# Designing an antibody against ribonuclease P protein component 1

A phenylalanine on a helix, touched by both antibody chains, is the landmark of this site on ribonuclease P protein component 1 from Saccharolobus solfataricus. The binder is an antibody Fv, numbered sequentially along each chain. All structures and changes in binding here come from computation, not measurement.

Target sequence: MILDYINSRIKILWYTDPFLISREGVIVLETEKTFLIKLEEKNKFIRIFKAHGIFEITFKGKSFIIAGYKLVRKPWKRI

Starting antibody: VH: QVQLVQSGAEVKKPGASVKVSCKASGYDFEYYSMHWVRQAPGQGLEWMGYIDFFEGEIKYNEKFKGKATMTSDTSASTAYMELSSLRSDDTAVYYCARNRETLNDLQYWGQGTTVTVSS VL: DIVMTQSPSTLSASVGDRVTITCKASQSVDTDLAWYQQKPGKAPKLLISDADYLMSGVPSRFSGSGSGTEFTLTISSLQPDDFATYFCQQVDSSPLTFGQGTKLEIK

That landmark, target Phe19, initially meets heavy Leu103, light Asp50 and light Tyr53. Light-chain aspartates pair with target Lys42 and Lys44, while CDR-H2 engages target Arg47 and Phe49. CDR-H3 lies across target Tyr15, Asp17 and Leu20 and reaches His52. Each mutant is compared with the parent sequence, meaning the best design so far.

## Mutant 1

How does predicted affinity change with aspartate in place of heavy Glu55 and lysine in place of light Asp92?

It rises, and both substitutions enter the parent sequence. The shorter acid in CDR-H2 keeps the salt bridge to target Arg47, while light position 92 has no steady target contact before or after. Heavy Thr102 loses its contact with target Ile46. These contacts do not explain the gain.

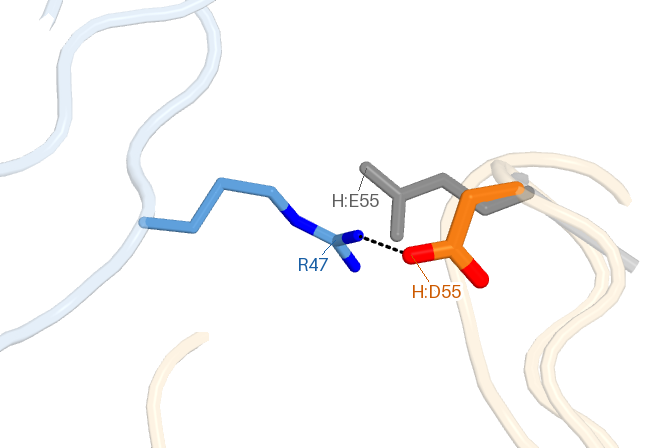
Aspartate in place of heavy Glu55 beside target Arg47, with the old side chain gray, the new one orange and the target blue. Only one of the repeated predictions is pictured each time, with dashes for its possible hydrogen bonds; some don't hold up in repeat predictions, and the text doesn't count them.

## Mutant 2

True or false: lysine in place of heavy Arg100, glutamine in place of heavy Glu101 and serine in place of light Asp30 change predicted binding very little?

True, so the parent sequence stays. Lysine preserves the salt bridge to target Asp17. Glutamine keeps the hydrogen bonds to target Tyr15, Thr16 and His52, though with less packing, and serine gives up a hydrogen bond to target Asn43. The similar CDR-H3 side chains appear to do much the same jobs.

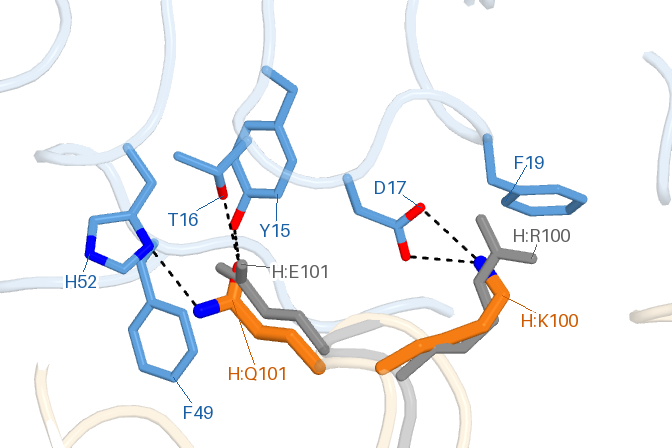
Lysine in place of heavy Arg100 and glutamine in place of heavy Glu101, with target Tyr15, Asp17 and His52.

## Mutant 3

Could leucine in place of heavy Thr102 and glutamine in place of light Thr31 boost binding?

No, predicted binding drops sharply. Leucine reaches target Phe19, Ile46 and Ile48, but threonine's hydrogen bonds to Asp17 disappear, and neighboring heavy Leu103 leaves Phe19. The glutamine adds a hydrogen bond to target Lys42. A larger residue at heavy 102 may crowd the loop even while touching more of the target.

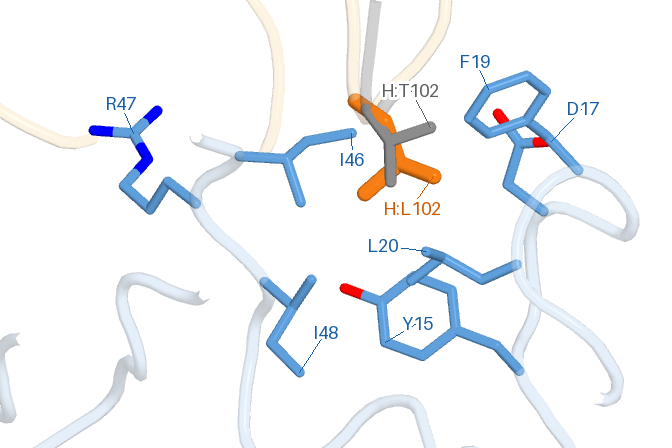
Leucine in place of heavy Thr102, among target Asp17, Phe19, Ile46 and Ile48.

## Mutant 4

Suppose the antibody has glutamine in place of heavy Glu101 and valine in place of heavy Thr102. Is it a poorer binder?

No, it is predicted to be slightly better, and both substitutions carry forward. Valine, about the size of threonine, still rests against target Tyr15, Asp17 and Leu20, without hydrogen bonding to Asp17. Glutamine retains hydrogen bonds to target Tyr15 and His52. Fit may matter more than a hydroxyl on this partly nonpolar patch, though neither substitution can be credited alone.

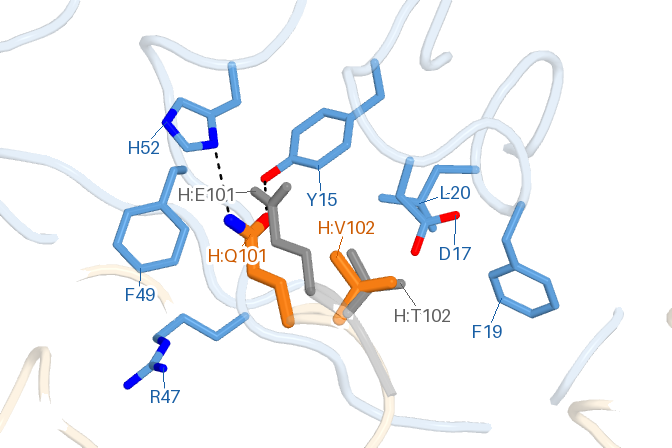
Glutamine in place of heavy Glu101 and valine in place of heavy Thr102, with target Tyr15, Asp17, Leu20 and His52.

## Mutant 5

A quick check on glycine in place of heavy Gln101, phenylalanine in place of heavy Leu103 and threonine in place of light Ser94: gain, loss or wash?

A predicted loss. Glycine has no side chain to hydrogen bond with target Tyr15 and His52. Phenylalanine keeps target Phe19 and trades Lys44 for Ile46, while light 94 still makes no lasting contact. Both CDR-H2 salt bridges to target Arg47 also break. The lost polar links plausibly outweigh new contacts elsewhere.

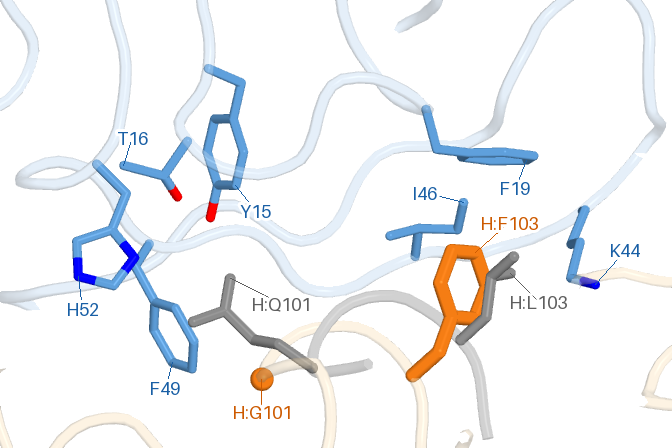
Glycine in place of heavy Gln101 and phenylalanine in place of heavy Leu103, with target Tyr15, Phe19, Ile46 and His52.

## Mutant 6

Should we expect tyrosine in place of both heavy Asp55 and heavy Val102, with glutamate in place of light Thr31, to leave binding intact or change it?

Predicted binding changes greatly for the worse. Heavy Tyr55 hydrogen bonds to target Arg47 but cannot pair with its charge, and light 31 loses its hydrogen bond to target Lys44. Heavy Tyr102 bonds to target Asp17 and reaches Phe19 and Ile46, yet leaves Tyr15. Lost charge pairing and added bulk are both plausible causes.

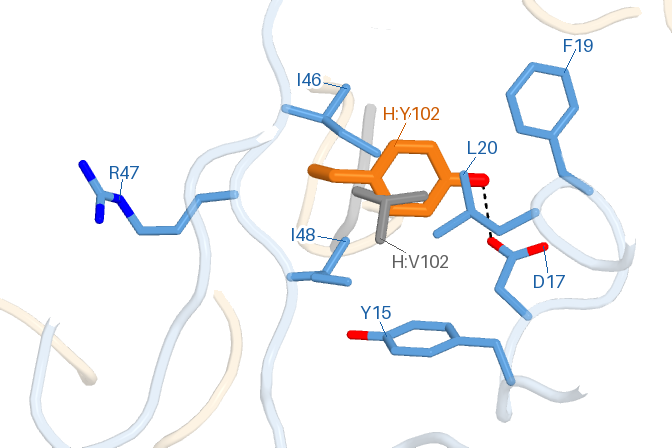
Tyrosine in place of heavy Val102, with target Tyr15, Asp17, Phe19 and Ile46.

## Mutant 7

What happens to predicted affinity with tyrosine in place of heavy Phe53, phenylalanine in place of heavy Leu103 and proline in place of heavy Asn104?

It falls. Phenylalanine meets target Phe19 and Lys44 just as leucine does, and the other two positions make no stable target contact. Nearby, heavy Val102 leaves target Tyr15 and light Asp50 leaves Phe19. The larger ring or proline's constrained backbone may reshape CDR-H3.

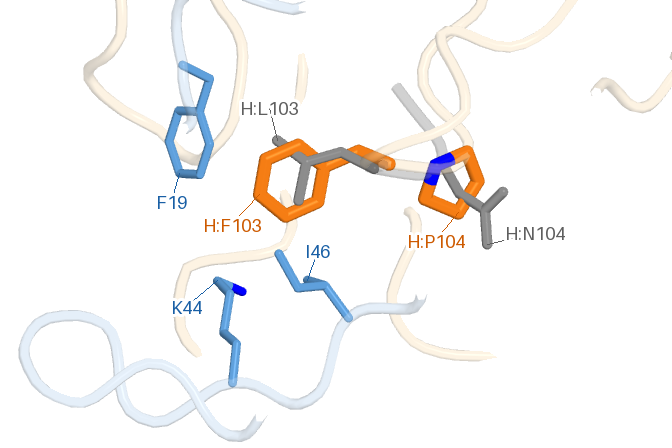
Phenylalanine in place of heavy Leu103 and proline in place of heavy Asn104, with target Phe19, Lys44 and Ile46.

## Mutant 8

True or false: arginine in place of heavy Gly56, isoleucine in place of heavy Glu57 and aspartate in place of heavy Asn99 leave binding unchanged?

False; predicted binding improves slightly, and all three join the parent sequence. None of these positions touches the target consistently, before or after. Heavy Val102 gains contact with target Ile46, while heavy Asp52 loses its salt bridge to Arg47. The contacts offer no clear explanation.

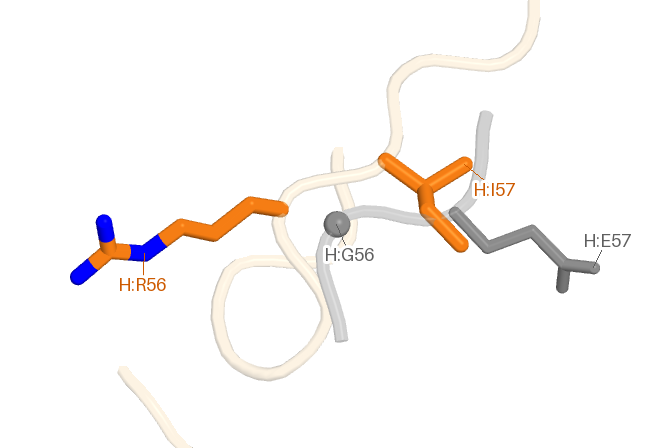
Arginine in place of heavy Gly56 and isoleucine in place of heavy Glu57, with no target residue close enough to draw.

## Mutant 9

Could histidine in place of heavy Tyr31, tyrosine in place of heavy Val102 and glutamate in place of light Asp50 strengthen binding?

No, modelled binding is much weaker. Histidine stays against target Phe49 and hydrogen bonds to His52, but heavy Gln101 loses its bonds to target Tyr15 and His52. Heavy Tyr102 again leaves Tyr15, and the glutamate pairs only with target Lys44, dropping Lys42. The result fits a size limit at heavy 102 without isolating it.

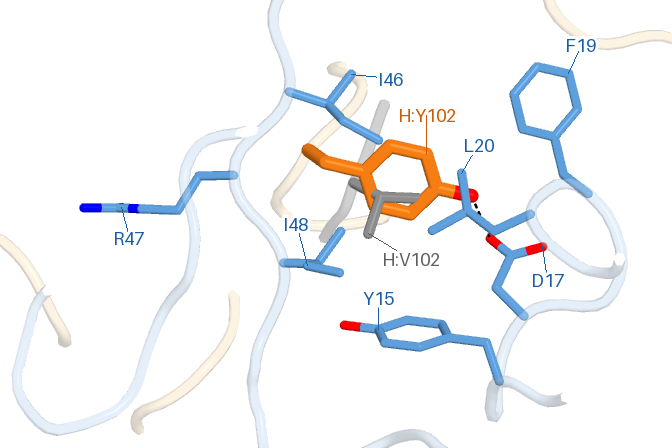
Tyrosine in place of heavy Val102, among target Tyr15, Asp17, Phe19 and Leu20.

## Mutant 10

Suppose we have leucine in place of heavy Tyr31 and glutamate in place of light Asp50. Does the antibody become a poorer binder?

Yes, it is predicted to be poorer. In CDR-H1, leucine covers target Phe49 but misses His52, which the tyrosine touches. The longer acid bonds to the backbone side of the Lys42 contact on the target, losing that salt bridge while keeping the one to Lys44. Heavy Gln101 again loses both hydrogen bonds. Preserving charge at light 50 seems insufficient to preserve its pairing.

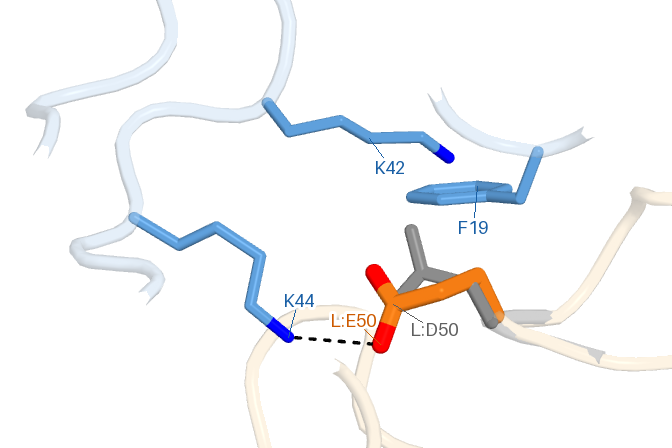
Glutamate in place of light Asp50, with target Phe19, Lys42 and Lys44.

## Mutant 11

Tyrosine in place of both heavy Asp52 and light Asp50: gain, loss or wash?

A loss in computed affinity. Heavy Tyr52 gains a hydrogen bond to target Arg47, which the aspartate only grazes. Light Tyr50 lies against target Phe19, Lys42 and Lys44, but its neutral ring forms neither of the former salt bridges. Packing probably cannot replace charge beside these lysines.

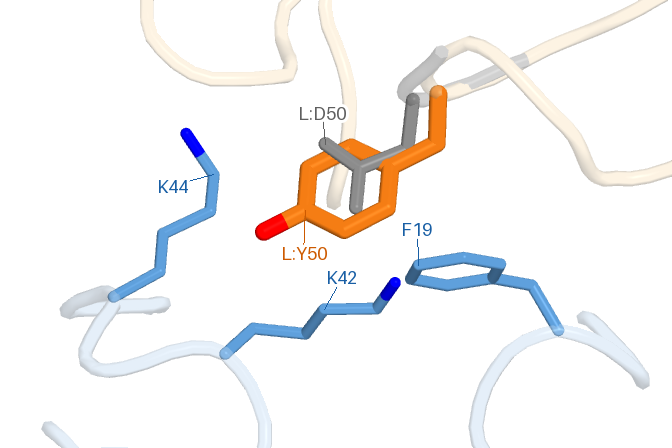
Tyrosine in place of light Asp50, with target Phe19, Lys42 and Lys44.

## Mutant 12

Should tyrosine in place of light Asp50 and tryptophan in place of light Asp52 preserve binding or alter it?

They are predicted to worsen it greatly. In the parent sequence, both CDR-L2 aspartates pair with target Lys42, and light Asp50 also pairs with Lys44. All these salt bridges vanish, and tryptophan merely brushes target Arg23 and Lys42. This basic patch appears to need acidic partners.

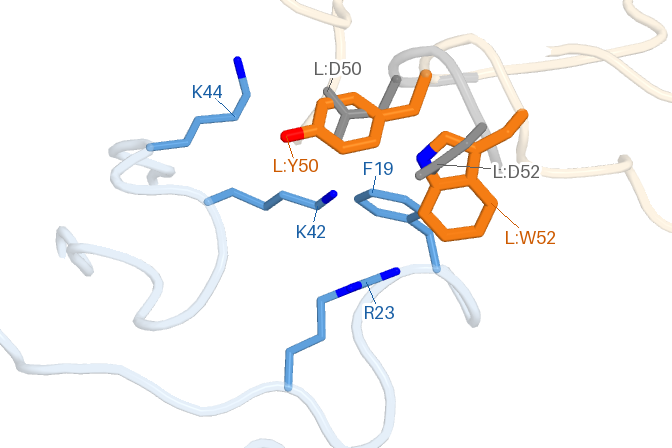
Tyrosine in place of light Asp50 and tryptophan in place of light Asp52, with target Phe19, Arg23, Lys42 and Lys44.

## Mutant 13

How does predicted affinity respond to glutamate in place of both heavy Ile57 and heavy Gln101, with phenylalanine in place of heavy Leu103?

It falls. Heavy Glu101 adds a hydrogen bond to target Thr16 and packing against Tyr15 and His52. Phenylalanine adds contact with target Lys44, and heavy 57 remains uninvolved. However, heavy Val102 loses target Tyr15 and Ile46, so its neighbors' gains may come at the cost of its own fit.

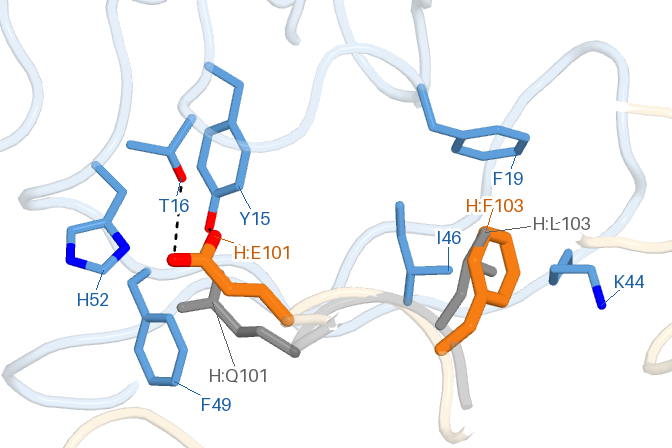
Glutamate in place of heavy Gln101 and phenylalanine in place of heavy Leu103, with target Tyr15, Phe19, Lys44 and His52.

## Mutant 14

True or false: valine in place of heavy Gln101 and glutamate in place of light Asp52 make little difference?

False; predicted binding deteriorates sharply. Valine touches target Phe49, but its nonpolar side chain cannot hydrogen bond to Tyr15 or His52. The glutamate loses the salt bridge to target Lys42 despite keeping the charge, and heavy Val102 slips off target Tyr15 and Ile46. Either lost polar anchor could contribute.

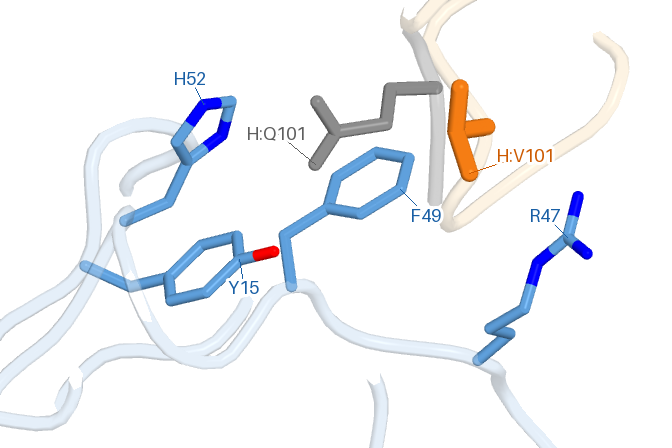
Valine in place of heavy Gln101, with target Tyr15, Phe49 and His52.

## Mutant 15

Could serine in place of heavy Tyr32 and tyrosine in place of light Asp52 improve binding?

No, binding is expected to weaken greatly. Serine gives up a marginal contact with target Thr16, and tyrosine removes a salt bridge to Lys42. The antibody shifts on the target, with heavy Phe54 leaving target Lys33 and Phe49. Besides the lost charge, the missing heavy Tyr32 ring may leave nearby loops less supported.

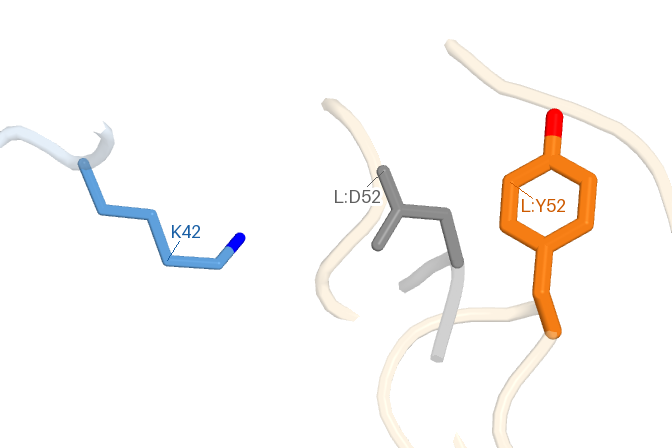
Tyrosine in place of light Asp52, with target Lys42.

## Mutant 16

Suppose the antibody carries methionine in place of heavy Phe54 and leucine in place of light Tyr53. Is it a poorer binder?

Yes, far poorer by prediction. Methionine keeps target Arg47 and Phe49 but misses Lys33 and Thr34, while leucine still meets Phe19. Heavy Gln101 trades its bonds to target Tyr15 and His52 for one to the Arg47 backbone. One or both flat aromatic rings may help seat the wider interface.

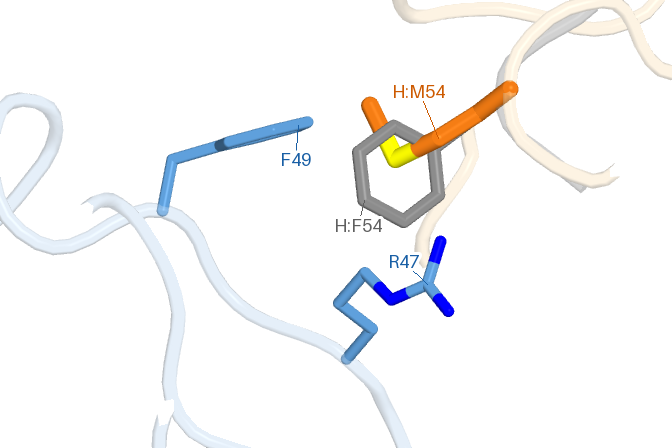
Methionine in place of heavy Phe54 beside target Arg47 and Phe49, with the old binder laid onto the new pose.

## Mutant 17

A quick check on asparagine in place of heavy Asp99 and glutamate in place of heavy Gln101: gain, loss or wash?

A predicted loss. Heavy 99 has no steady target contact either way. Glutamate adds a hydrogen bond to target Thr16 and packing against Tyr15 and His52, so the contacts do not explain the decline. Burying a charge may carry a cost, but the two substitutions cannot be separated.

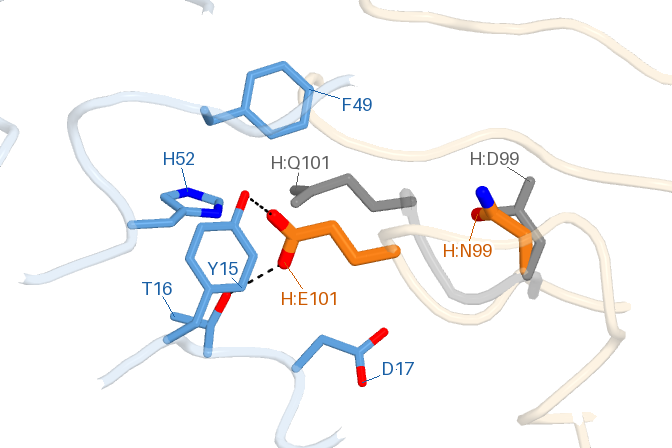
Asparagine in place of heavy Asp99 and glutamate in place of heavy Gln101, with target Tyr15, Thr16 and His52.

## The resulting design

Mutant 8 is the best overall, with a confidently modelled interface and much better predicted binding than the start. It carries the substitutions from mutants 1, 4 and 8, giving heavy Asp55, Arg56, Ile57, Asp99, Gln101 and Val102, and light Lys92.

Final sequence: VH: QVQLVQSGAEVKKPGASVKVSCKASGYDFEYYSMHWVRQAPGQGLEWMGYIDFFDRIIKYNEKFKGKATMTSDTSASTAYMELSSLRSDDTAVYYCARDRQVLNDLQYWGQGTTVTVSS VL: DIVMTQSPSTLSASVGDRVTITCKASQSVDTDLAWYQQKPGKAPKLLISDADYLMSGVPSRFSGSGSGTEFTLTISSLQPDDFATYFCQQVKSSPLTFGQGTKLEIK

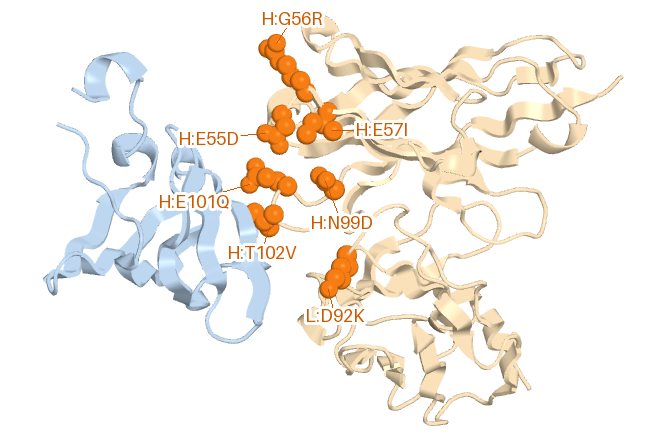
The final complex, with the target pale blue, the binder pale orange and side chains that differ from the start as orange spheres.

## What this target wants from a binder

Every mutant combines substitutions, so preferences at single positions are inferences. In CDR-H3, the predictions favor a positive charge at heavy 100 for target Asp17, glutamine at heavy 101 for target Tyr15 and His52, and compact valine at heavy 102 against target Tyr15, Leu20 and Ile46. Heavy Leu103 and light Tyr53 cover target Phe19, while aromatic heavy Tyr31 and Phe54 meet target Phe49.

For the basic residues, the predictions favor short acids: aspartate at heavy 55 for target Arg47, and at light 50 and 52 for the target's Lys42 and Lys44 patch.

They disfavor larger residues at heavy 102 and 103, loss of side-chain hydrogen bonding at heavy 101, replacement of the interface aromatics, and longer acids or rings at light 50 and 52. On this surface, added contacts alone are a poor guide to predicted affinity.